# Side-chain swaps in a minibinder against antitoxin HipB

Target, antitoxin HipB from Pseudomonadota: MSTIVRIPFQIGAAIRRQRKLKGLTQAQLGQKTGLRQATISQLEKGEGGAQLKTLTDVLSALNLELVIQERTTSPVSFEDIF

Starting binder, 77 residues: PSEGERASVIQQMARLRRLFERVNARLNRETSSRRQDRLTASLSRIASQLQALGDEADKMFATGDDIDAALDAALAQ

This is the structural model for those sequences.
Amino acid sequence: MSTIVRIPFQIGAAIRRQRKLKGLTQAQLGQKTGLRQATISQLEKGEGGAQLKTLTDVLSALNLELVIQERTTSPVSFEDIF
Amino acid sequence: PSEGERASVIQQMARLRRLFERVNARLNRETSSRRQDRLTASLSRIASQLQALGDEADKMFATGDDIDAALDAALAQ
């Protein structure tokens, strides 16, 4: 199941969910990525302004990837013309 | 911190988490870019409140896994 992310909190929540599904503690995920447990905790809370490399390393360790897509918006409606 | 205080923080987090999910569901159905931006701002405000409660909970529980377990139980109710 994919998750639409619009704010950093949602990335953190998705990482926490996937880590828990794989039965890993924050410390164990830290060991897999070379990161401290505190860094994992901050990332999962959406705090700390993590660098992109940190994010992608954690996602890779969880067998996740990012997809960038355009937001879905409505076409110009008939009323917008008039 | 008492069991009542811990339960109170967890219940507040659960209520905000449910609100977050309701707003996010509305946002995912929204097609107006302007309304999408407003709903995104609402999510950000709720997330800030959840982060503050999470920092409070960090002082009350031994581990983050304990917080997660308590929150999962509250959300299941």

The binder began with three helices against the target. Its F20, A47 and L50 gathered around target F9, with F20 also reaching target I7 and Q10. Binder residues 31 to 37 met target R71 to S74, while aspartates on helices 2 and 3 paired with target K45, R16, R19 and K20.

All structures and binding outcomes here were computed, not measured. Each candidate was made from and compared with the reference, the best design up to that point.

## T31R

Binder T31, in the loop after helix 1, lay against target S74 and shared a backbone hydrogen bond with it. The T31R variant was predicted to be beneficial and became the reference. Arginine kept that bond and extended the packing to target T72 and T73, so its longer reach probably helped.

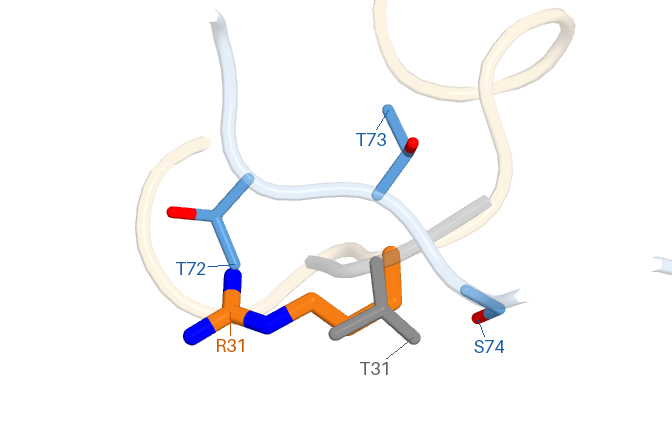
T31R beside target T72, T73 and S74, with the old side chain in gray, the new one in orange and target residues in blue. The close-ups each come from a single predicted structure, whose polar contacts are dashed; the text follows the consensus of the predictions, so the two can differ.

## F20W, R31W and D68E

Binder F20 sat against target I7, F9 and Q10, R31 covered target T72 to S74, and D68 formed salt bridges with target R16 and K20. In the presence of F20W, R31W and D68E, predicted binding was greatly diminished. No reliable complex emerged. Tryptophan may have crowded the patch around target F9, but the three swaps could not be separated.

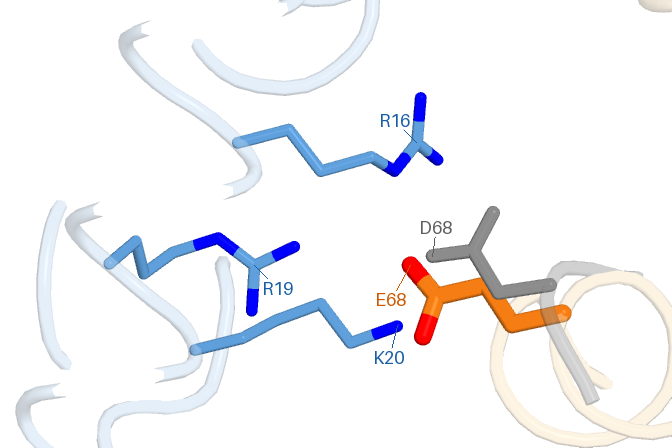
D68E, laid onto the earlier design's pose, with target R16, R19 and K20.

## F20M, T40R and A47Y

Binder F20 and A47 both rested on target F9, while T40 only brushed target R6 and I7. The modelled effect of F20M, T40R and A47Y on binding was strongly negative, and the binder's placement became uncertain. Losing a ring, adding positive charge near target R6 and enlarging a small contact residue were all plausible causes.

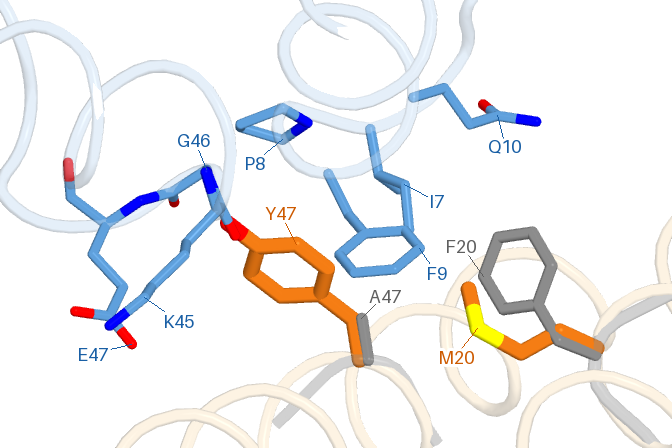
A47Y and F20M, laid onto the earlier design's pose, with target I7 to Q10 and K45 to E47.

## Q36I, Q51I and G64P

Binder Q36 hydrogen-bonded to target R71 and the T72 backbone, Q51 bonded to the backbone of target K45 and G46, and G64 grazed target R16. Q36I, Q51I and G64P, when placed in the reference, shifted predicted binding very unfavorably, leaving no dependable pose. Isoleucine side chains cannot make those bonds and proline can disrupt a helix, so any of the three might have contributed.

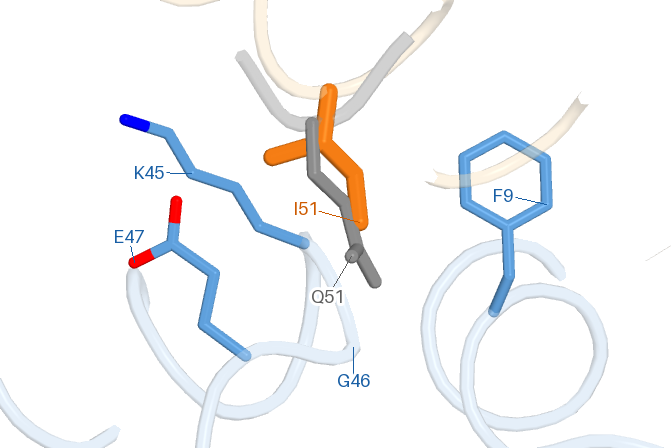
Q51I with target F9, K45, G46 and E47.

## D65Q

Binder D65, on helix 3, made only slight contact with target R19. In summary, D65Q was a large predicted setback, with no trustworthy model of the complex. So faint a contact did not explain the size of the loss, although removing a negative charge near the target's basic residues may have mattered.

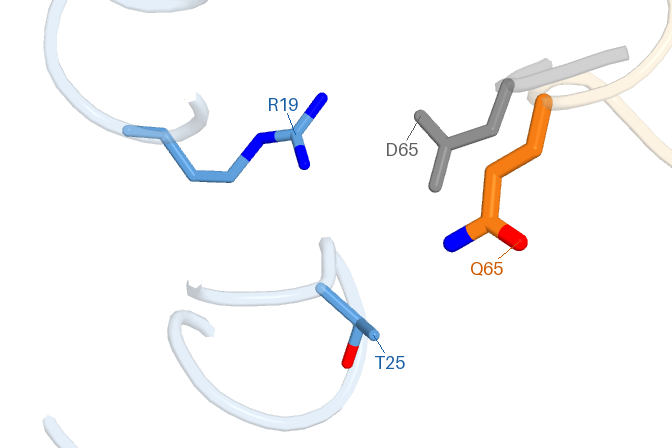
D65Q, laid onto the earlier design's pose, with target R19 and T25.

## A47E

Binder A47, on helix 2, packed against target F9. The computed verdict on A47E was detrimental. The glutamate touched target I7 and F9 and hydrogen-bonded to the F9 backbone, but binder D55 lost its salt bridge to target K45. Placing a charge against a hydrophobic patch probably cost more than the new bond repaid.

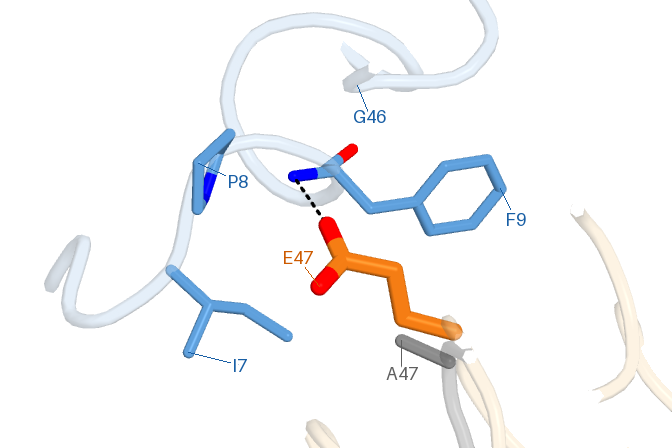
A47E with target I7, P8, F9 and G46.

## L43V

Binder L43 lightly touched target I7 and Q10. With L43V present, predicted binding was diminished. Valine packed on target I7, while binder F20 lost that contact and picked up target A13. The shorter, branched side chain may have unsettled the neighboring phenylalanine.

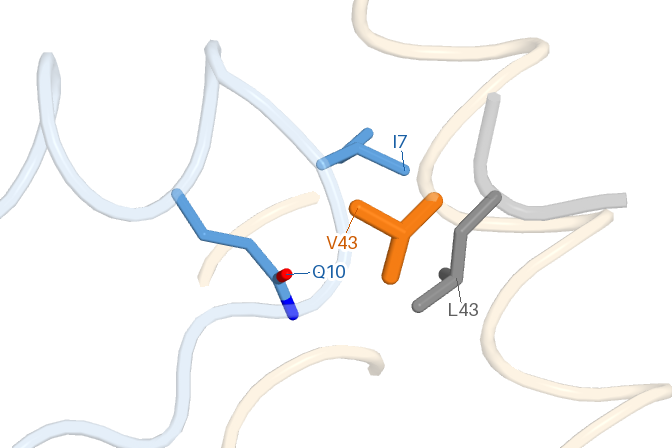
L43V with target I7 and Q10.

## R34K

Binder R34 only skimmed target D80. The predicted effect of R34K on binding was neutral, and the reference stayed. Lysine lay against target E79, which also gained a salt bridge from binder R38. Either positive residue seemed to suit this acidic end of the target.

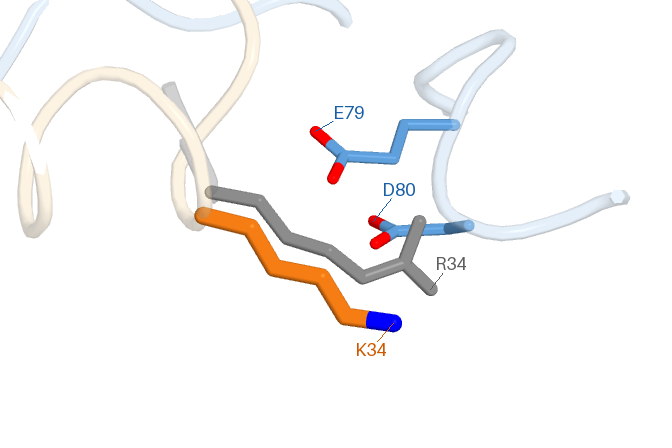
R34K with target E79 and D80.

## R34E, T40E and D55A

Binder R34 and T40 had marginal contacts, with target D80 and with target R6 and I7 respectively. Binder D55 paired with target K45, close to the like-charged target E47. Together, R34E, T40E and D55A shifted computed binding unfavorably.

Binder E40 formed salt bridges with target R6 and R71, but E34 and A55 held no lasting contact, and binder S33 and Q36 lost their hydrogen bonds to target R71. The new charge pairs apparently did not cover these losses, though no single swap could be blamed.

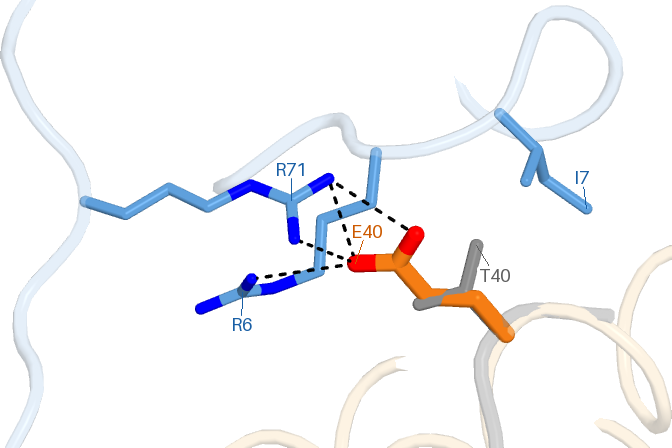
T40E with target R6, I7 and R71.

## F20I

The ring of binder F20 spanned target I7, F9 and Q10. Overall, F20I was a predicted setback. Isoleucine retained only target F9 from that trio. Since it is also hydrophobic, the result suggested that the position needed the breadth and shape of the phenyl ring.

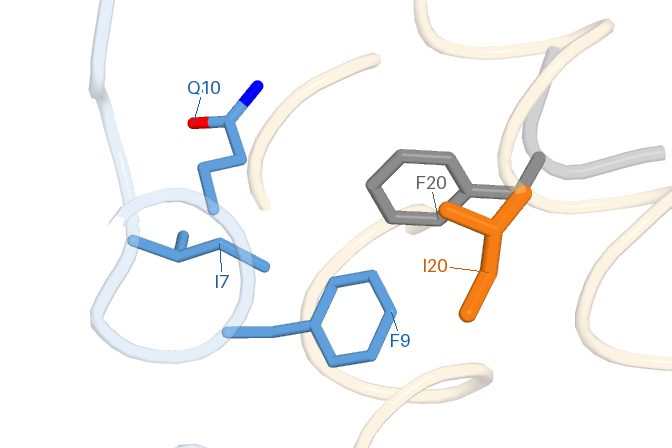
F20I with target I7, F9 and Q10.

## R31Y

Binder R31 lay along target T72, T73 and S74, with a backbone bond to S74. The R31Y variant was modelled as inconsequential and was not carried forward. Tyrosine reproduced all of these contacts, suggesting that arginine's advantage over threonine came from size more than charge.

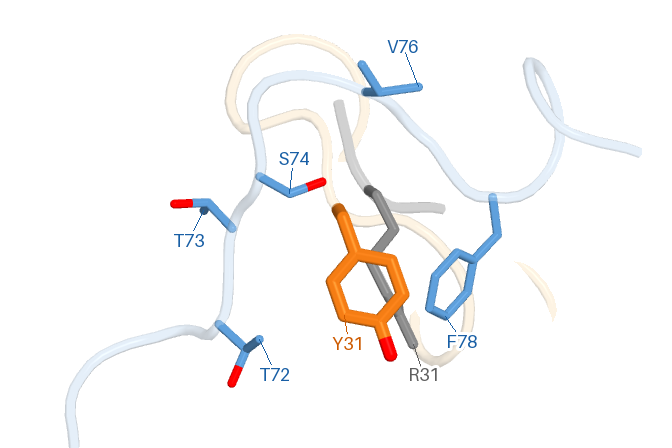
R31Y with target T72, T73, S74, V76 and F78.

## L27V

Binder L27, late in helix 1, rested on target R6. In the presence of L27V, predicted binding was enhanced, and this candidate became the reference. Valine rested on the same arginine. It may have fitted more snugly, but the contacts offered no clear explanation.

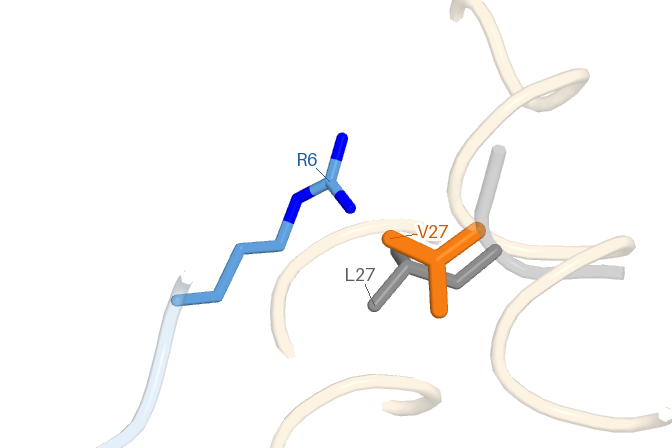
L27V with target R6.

## Q36S

Binder Q36 packed on target R71 and hydrogen-bonded to both R71 and the target T72 backbone. The effect of Q36S on predicted binding was strongly negative. Serine scarcely reached target R6 and R71. Binder S33 also lost its bond to target R71, and R31 lost its backbone bond to target S74. Glutamine's long polar side chain had probably steadied this whole stretch.

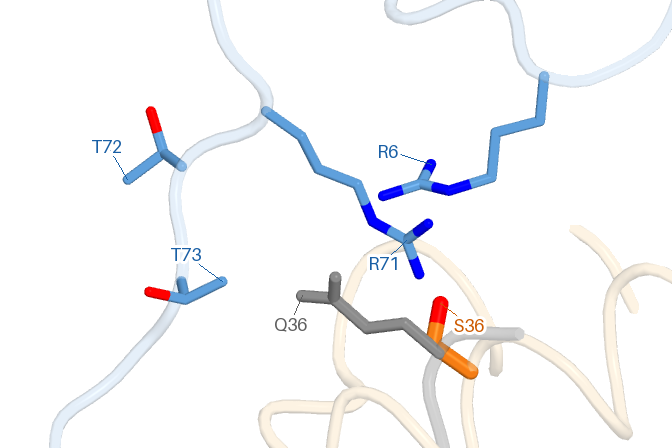
Q36S with target R6, R71, T72 and T73.

## R35Y

In the reference, binder R35 lay against target E79 and formed a salt bridge with it. Introducing R35Y shifted modelled binding very unfavorably. Tyrosine found no stable partner, and binder R31 and Q36 both lost contact with target T72. The charge pair had likely helped hold the target's C-terminal segment against the binder.

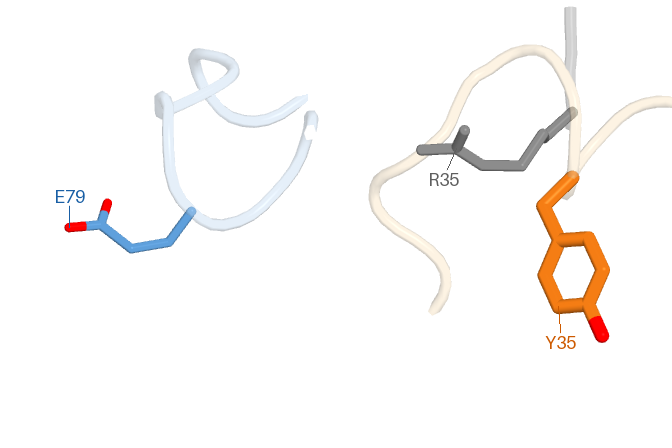
R35Y with target E79.

## F20Q, R35Q and D65N

Binder F20 covered target I7, F9 and Q10, R35 paired with target E79, and D65 just reached target R16. Taken together, F20Q, R35Q and D65N were a major predicted setback, and no credible bound arrangement was found. The candidate gave up a ring and two charges at positions where other single swaps had already hurt, so the damage may have been shared.

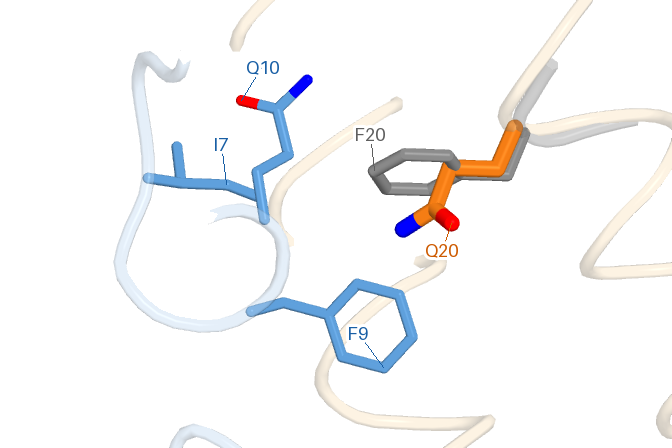
F20Q, laid onto the earlier design's pose, with target I7, F9 and Q10.

## R17Y, V27L and D58E

Binder R17 had no persistent target contact, V27 rested on target R6, and D58 paired with target K45. The computed verdict on R17Y, V27L and D58E was beneficial, making this candidate the reference.

The binder settled in a shifted pose. Its Y17 packed on target F9, the restored L27 met target I4, and E58 kept the salt bridge to target K45. Binder N28 traded its hydrogen bond with target R6 for bonds to target T3 and the I4 backbone, and binder Q36 now bonded to target R6. Binder R31 left target T72, and S33 lost its bond to target R71. An extra ring against target F9 was a plausible source of the gain, but none of these swaps was tested alone.

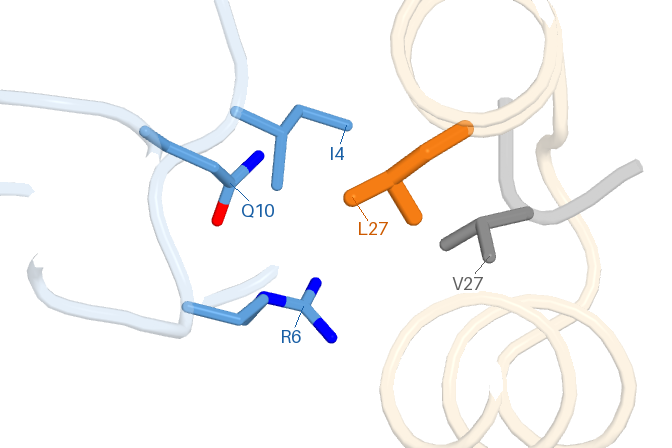
V27L with target I4, R6 and Q10.

## Q51H

Binder Q51 packed on target F9 and E47 and hydrogen-bonded to the target K45 backbone. With Q51H in place, predicted binding was diminished. Histidine packed on and bonded to target E47 but gave up the other two contacts, and binder D55 lost its salt bridge to target K45. The stiffer ring probably could not bridge these partners as glutamine had.

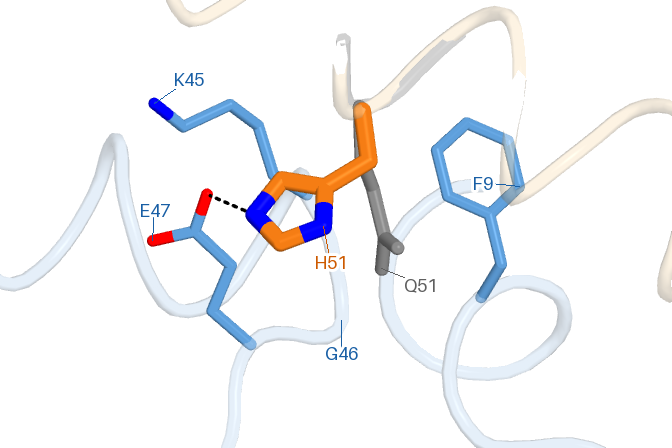
Q51H with target F9, K45, G46 and E47.

## The resulting design

The best design overall came from the R17Y, V27L and D58E candidate. With position 27 back at leucine, it differed from the start by R17Y, T31R and D58E. It was predicted to bind far better than the starting binder, and its interface was modelled with confidence.

Final binder: PSEGERASVIQQMARLYRLFERVNARLNRERSSRRQDRLTASLSRIASQLQALGDEAEKMFATGDDIDAALDAALAQ

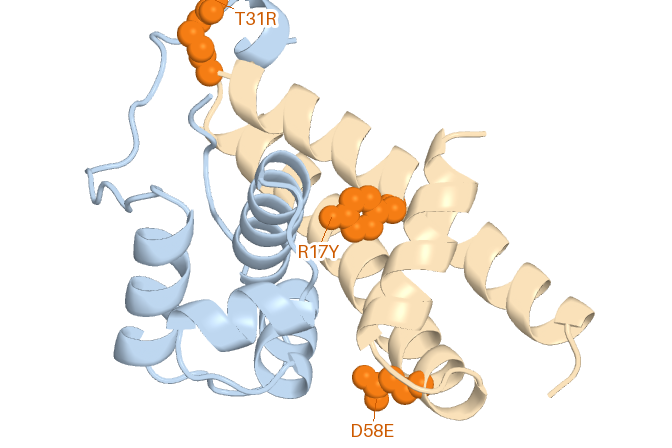
The whole final complex, with the target in pale blue, the binder in pale orange and side chains that differ from the start as orange spheres.

## What HipB wanted from a binder

The predictions favored a largely nonpolar cluster around target I7, F9 and Q10, made of binder F20, L43, A47 and L50 and joined in the best design by Y17. Phenylalanine did better than isoleucine at 20, leucine better than valine at 43, and alanine better than glutamate at 47. Position 27 took valine or leucine, with the choice perhaps depending on the pose.

Around this cluster, they favored polar side chains with enough reach. Binder Q36 bonded to target R71 or R6 depending on the pose, and Q51 to the target K45 backbone. A large residue, arginine or tyrosine, suited binder position 31 beside target S74.

They also favored complementary charges. Arginine at binder position 35 paired with target E79, although that bridge was not among the final model's contacts. Acidic binder residues served target R71 (D37), K45 (D55 and E58) and the R16, R19 and K20 patch (D68 and D72). Binder D65, which ended up against target T25 to A27, was best left as aspartate.

The swaps to avoid, by these predictions, were those that put charge at binder position 47, replaced F20 or Q51, shortened Q36, or removed the charge from R35 or D65.